Q: A tyrosine on one of the target's helices meets a serine, a phenylalanine and an arginine of the binder. The target is RNA polymerase sigma-G factor from Eubacteriales, possibly just one domain of it, and the binder is an 85-residue minibinder.

The target sequence is: MTKSVILNELDVCIANKENDIKYANKLNRNSDRVRYLRVVKGYKQNEVAEMIGISARQVQRIEKKLKNI

The starting design is: SKMKKMKTALKSAAFRLAVGAAEAKENVSVEEILNELRDMAPDIVKKVDPGISEKDARKMGKIIYKETYDIMANLISDILEDRAQ

Folding the sequences together gives this model.
Amino acid sequence: MTKSVILNELDVCIANKENDIKYANKLNRNSDRVRYLRVVKGYKQNEVAEMIGISARQVQRIEKKLKNI
Amino acid sequence: SKMKKMKTALKSAAFRLAVGAAEAKENVSVEEILNELRDMAPDIVKKVDPGISEKDARKMGKIIYKETYDIMANLISDILEDRAQ
Repeated sequence: MTKSVILNELDVCIANKENDIKYANKLNRNSDRVRYLRVVKGYKQNEVAEMIGISARQVQRIEKKLKNI
Repeated sequence: SKMKKMKTALKSAAFRLAVGAAEAKENVSVEEILNELRDMAPDIVKKVDPGISEKDARKMGKIIYKETYDIMANLISDILEDRAQ
């Protein structure tokens, strides 16, 4: 993946929650979706749950697994 | 704040580079990705603050790279390890 492709994708990073939802849902794994939205973007657990369509408890479980890996 | 946005954009680039490398099955190290991010940091600053001078973009790029280094290193390492299974 080239530097110019990354920089172009980041034009949308500033923008809004809707674009964050779209990018996160393109990812293949809920662990990646949770990692991105929680660690990179800083959304609250309940916000992440709503954004990717799983329960807040499931977000919490995924996040706990990420820390124990 | 612009600083927070710059740090978030740099962390997003770190995430995207690591996922991209893992999906392409590239043989890249955490350090190689971090070095790329260091070199990209001034360009990321200019994306968030287009009016900034080149000199100030380089200064700010160093600051945000330093301040997000541990977070980026952990993100990249975790993503590459998850995909190595």

What are the comparisons based on?

A: The structures and the changes in binding all come from a computational model, with nothing measured at the bench. Each design is compared with the template, the best design so far, from which it is made.

Q: Binder R16, on helix 1, forms a salt bridge with target E9, lies against Y23 and hydrogen-bonds to that tyrosine, Y36. What does R16L do?

A: It is predicted to weaken binding. Leucine touches target I6, E9, L10 and Y23, but loses the salt bridge and hydrogen bond. Its short, branched side chain may not fit well enough to repay that loss.

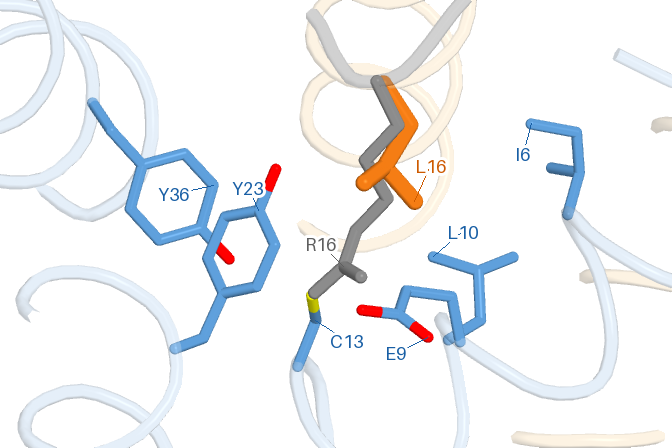
R16L is shown near target I6, E9, L10, Y23 and Y36, with the old side chain gray, the new one orange and target residues blue. Only one of the repeated predictions is pictured each time, with dashes for its possible hydrogen bonds; the description keeps to bonds found in a majority of the models.

Q: What about R16E, which reverses the charge facing target E9?

A: This design is less likely to bind, by the model. Glutamate keeps none of arginine's interactions and sits near the negative E9, which probably repels it. Binder S12 also loses its hydrogen bond to target Y36.

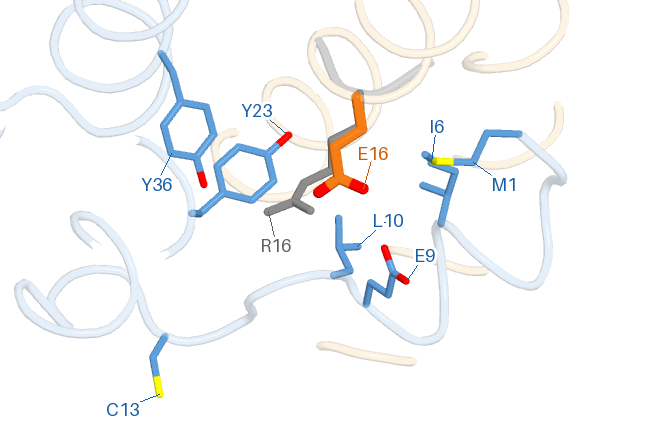
R16E is shown with target I6, E9, L10, Y23 and Y36.

Q: And R16M, in place of the same arginine against target E9, Y23 and Y36?

A: Predicted binding is stronger, and this design becomes the template. Methionine rests against target I6, E9, L10 and Y23. Leucine has the same partners, so the contacts alone don't explain the difference. A plausible reading is that a flexible, unbranched, nonpolar chain settles into this largely hydrophobic patch more comfortably than leucine or arginine.

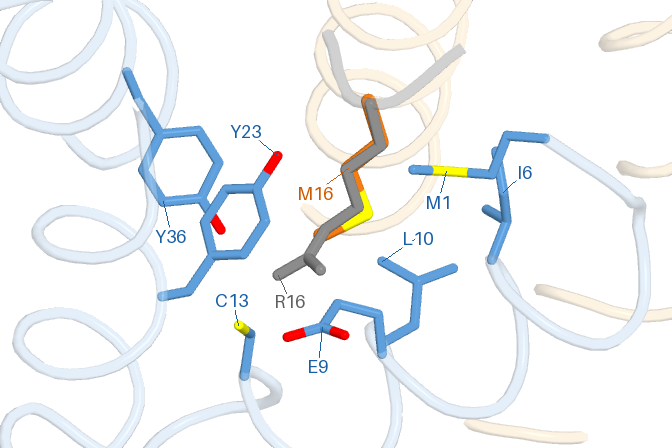
R16M is shown among target I6, E9, L10, Y23 and Y36.

Q: Next door, binder F15 nestles among target Y23, L27, D32, R35, Y36 and V40. How does F15E fare?

A: It is far less likely to bind, by the model, which cannot place the binder on the target with confidence. The likely cause is that a small, charged side chain cannot replace a ring in a pocket lined largely with aromatic and aliphatic groups.

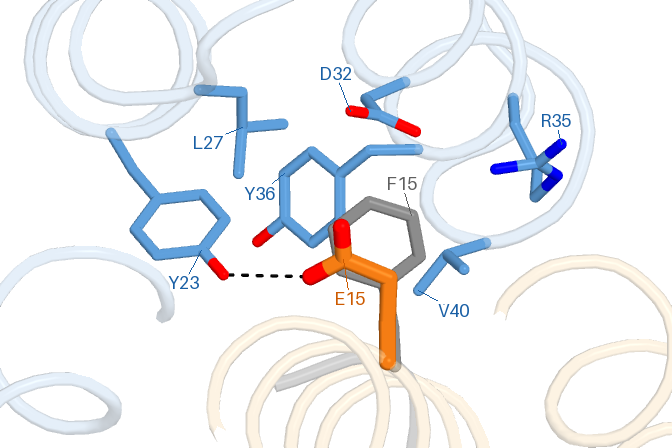
F15E is shown with target Y23, L27, D32, R35, Y36 and V40.

Q: On helix 2, binder D39 only grazes target K3. What happens with D39P?

A: Predicted binding is about the same, and the template keeps D39. Proline makes no consistent contact with the target, while binder M16 loses touch with target I6 and binder M40 with target L7. Proline often disturbs helices, but this peripheral position seems to tolerate it.

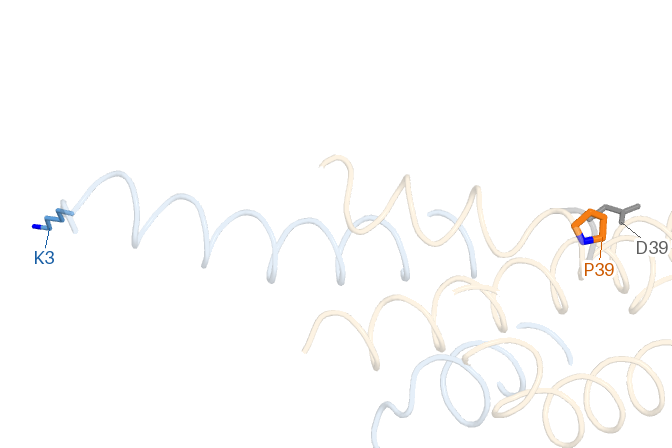
D39P is shown beside target K3.

Q: On helix 3, binder D82 forms a salt bridge with target R35. What does D82Y do?

A: The substitution is predicted to weaken binding. Tyrosine reaches target L66 but gives up the salt bridge. Elsewhere, binder E23 loses a hydrogen bond to target N28 and is no longer near the like-charged D32. The charge pair with R35 is probably worth more than the new packing.

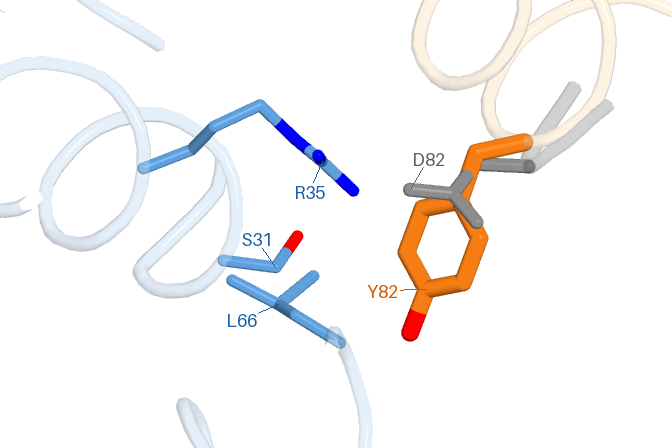
D82Y is shown with target S31, R35 and L66.

Q: Binder R83 pairs with target D32 and also lies against R29, another positive residue. How does R83Y compare?

A: It is more likely to bind, by the model, so the template now carries both M16 and Y83. Tyrosine lies against target R29 and D32 and hydrogen-bonds to D32. It probably relieves the repulsion between the arginines while preserving packing and a polar link.

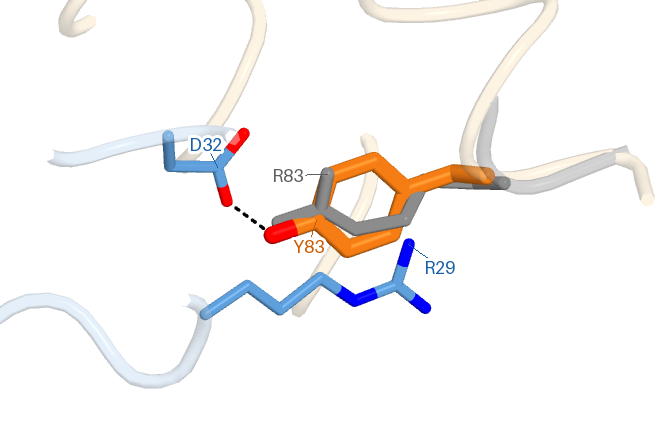
R83Y is shown with target R29 and D32.

Q: Earlier in helix 3, binder L75 touches target R35 and V40. What about L75Y?

A: Predicted binding is weaker. Tyrosine keeps V40 and picks up V39, but loses R35. The larger, stiffer ring may be unable to sit where leucine does, alongside that arginine.

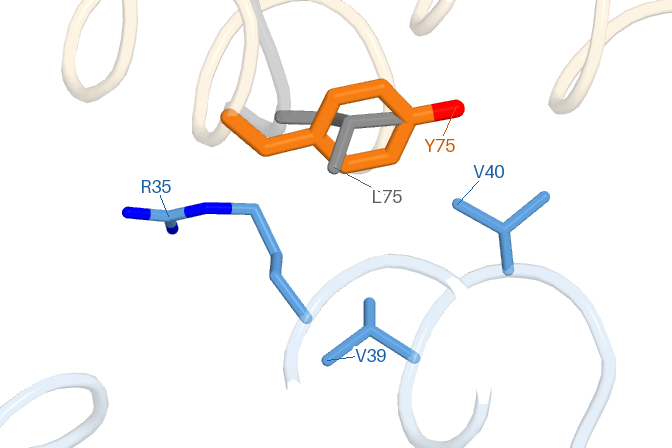
L75Y is shown against target R35, V39 and V40.

Q: Binder K47, on helix 2, rests on target L7 and D11. What does K47Y change?

A: The design is less likely to bind, by the model. Tyrosine touches the same residues, so the contacts offer no clear explanation. Lysine's positive charge may suit D11, with which it forms a salt bridge in the starting design.

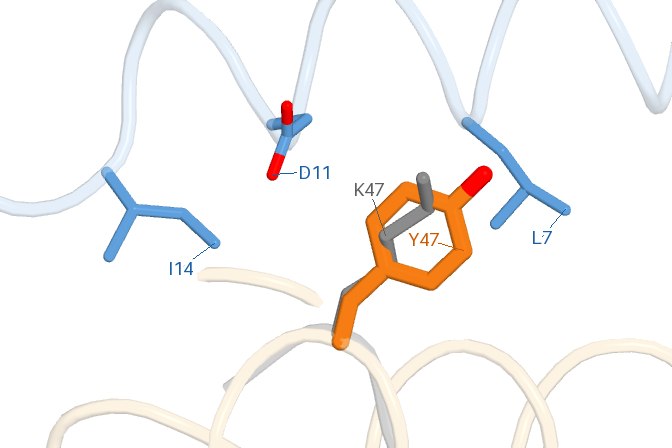
K47Y is shown with target L7, D11 and I14.

Q: Binder Y83 lies against target R29 and hydrogen-bonds to D32. What happens with Y83D?

A: Predicted binding is much weaker. Aspartate holds no stable contact with the target. Although it could in principle pair with R29, it is probably too short, and its charge matches that of D32. Both arginine and tyrosine have the reach it seems to lack.

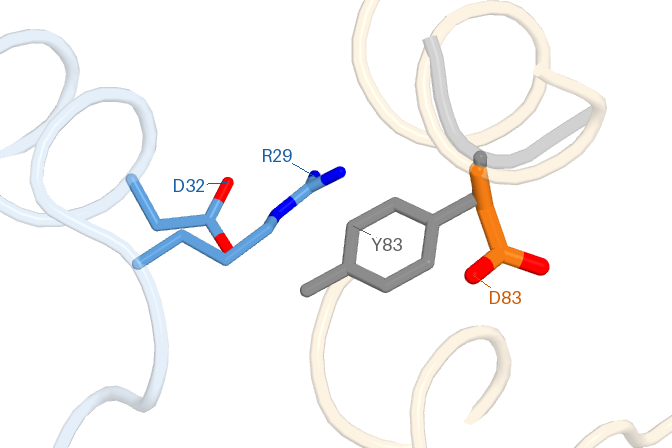
Y83D is shown with target R29 and D32.

Q: On helix 2, binder D43 touches target K3 and L7, forming a salt bridge with K3. How does D43T fare?

A: It leaves predicted binding essentially unchanged, and D43 stays in the template. Threonine keeps L7 and loses K3, while binder A9 and V48 gain contact with target I14. Either this salt bridge contributes little or the new packing offsets its loss.

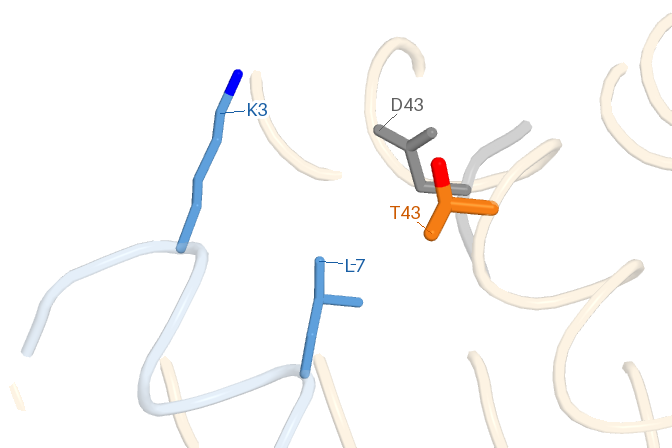
D43T is shown beside target K3 and L7.

Q: Binder M16 sits against target I6, E9, L10 and Y23. With Y83 now present, what does M16R do?

A: Restoring arginine is predicted to weaken binding. It regains the salt bridge to E9 and the hydrogen bond to Y36, and touches I6 and Y23, but not L10. This agrees with the earlier comparison and suggests that methionine's fit outweighs those polar bonds.

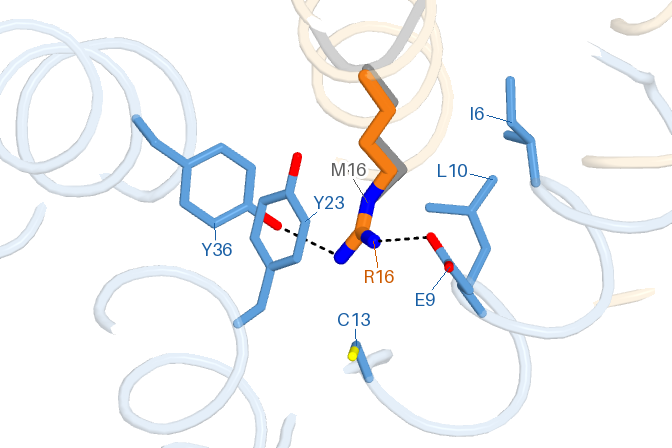
M16R is shown among target I6, E9, L10, Y23 and Y36.

Q: F15K puts a positive charge where the binder's ring meets target Y23, L27, D32, R35, Y36 and V40. What is the result?

A: Predicted binding is far weaker, and no reliable bound arrangement emerges. Target D32 might seem a partner for lysine, but with glutamate faring similarly, the pocket appears to disfavor either charge in place of the ring.

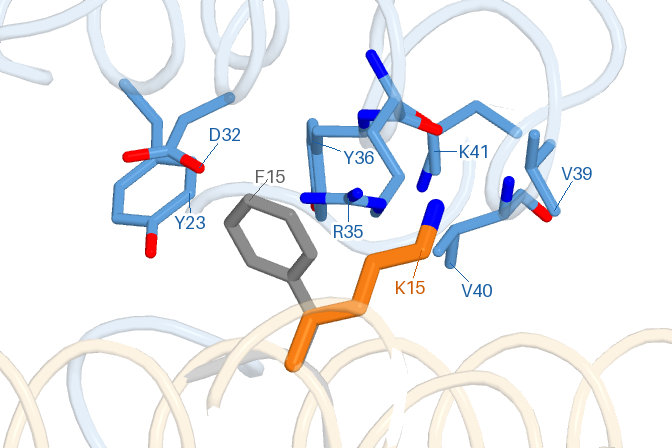
F15K is laid onto the template's pose, near target Y23, D32, R35, Y36 and V40.

Q: Binder T8, on helix 1, just brushes target V40 and K41. What about T8W?

A: This design is much less likely to bind, by the model. Tryptophan also makes only glancing contact with those residues, and binder A9 gains contact with target I14. The contacts don't account for so large a drop, though the bulky ring may be hard to accommodate at this edge.

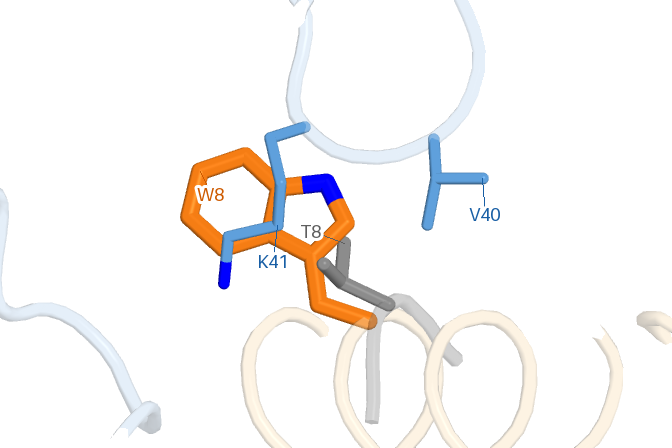
T8W is shown beside target V40 and K41.

Q: F15Y adds a hydroxyl to the binder's ring in the pocket around target Y23, L27 and Y36. How does it compare?

A: It is predicted to weaken binding greatly. Tyrosine still touches Y23, L27, R35, Y36 and V40, and it hydrogen-bonds to the backbone of target D32, so the contacts look much as before. Perhaps the pocket has little room for the hydroxyl, or the new bond fails to repay the cost of removing it from water.

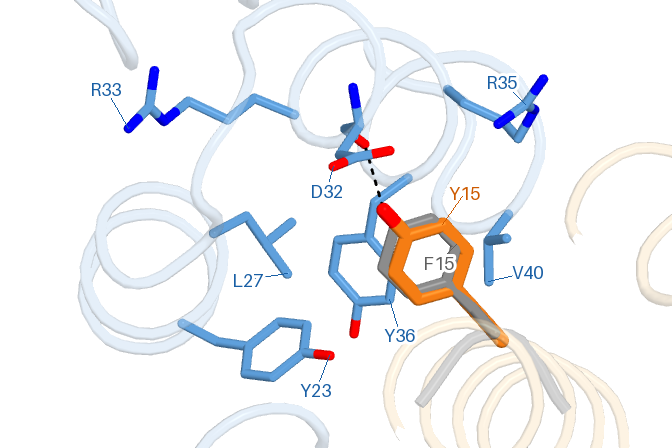
F15Y is shown among target Y23, L27, D32, R35, Y36 and V40.

Q: Binder I79, on helix 3, leans on target R35. What does I79D do?

A: Predicted binding is much weaker, even though aspartate forms a salt bridge with R35. Binder D82 now pairs with target R29 but also lies near the negative D32. Isoleucine probably supplies nonpolar cover for R35 that another acid, close to D82, cannot replace. Aspartate is also less favorable in a helix.

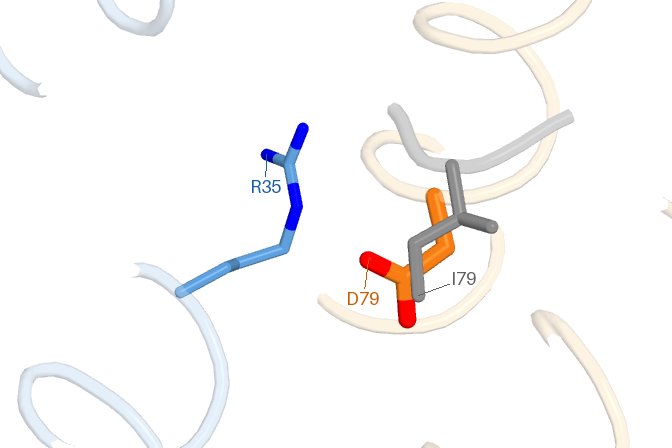
I79D is shown against target R35.

Q: Which design comes out best overall?

A: It is the one carrying R16M and R83Y, whose predicted binding is far stronger than the starting design's and whose interface is modelled with confidence.

Its sequence is: SKMKKMKTALKSAAFMLAVGAAEAKENVSVEEILNELRDMAPDIVKKVDPGISEKDARKMGKIIYKETYDIMANLISDILEDYAQ

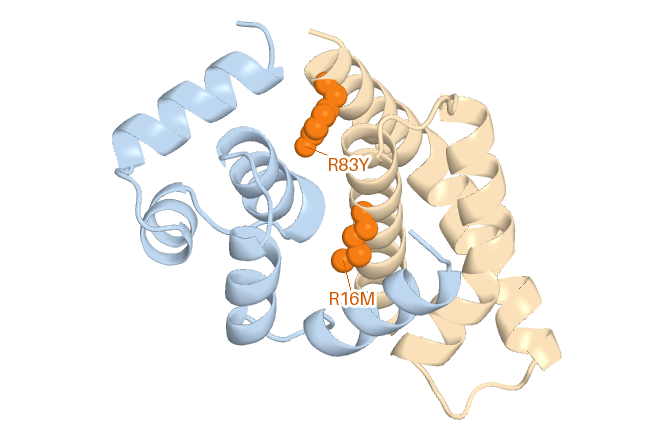
The whole final complex is shown with the target pale blue, the binder pale orange and the substituted side chains, M16 and Y83, as orange spheres.

Q: What does this target want from a binder?

A: On helix 1, the predictions favor phenylalanine at binder position 15, in the pocket formed by target Y23, L27, D32, R35, Y36 and V40. Beside it they favor a flexible, nonpolar methionine at 16, against target I6, E9, L10 and Y23.

On helix 3, they favor surrounding target R35 with aliphatic side chains at binder positions 75 and 79 and an acid at 82. At 83 they prefer a neutral tyrosine that reaches both target R29 and D32. On helix 2, binder M40 and I44 cover target K3, I6, L7 and L10, though no substitution tests them, and lysine is preferred to tyrosine at 47, near target D11. Binder positions 39 and 43 appear more forgiving.

The predictions most strongly disfavor a charge or a hydroxyl at 15, aspartate at 79 or 83, and tryptophan at 8. They also count against leucine, glutamate or arginine at 16 and tyrosine at 75 or 82. At 15, 16 and 79, a well-fitting nonpolar side chain is favored even over one that adds a hydrogen bond or salt bridge.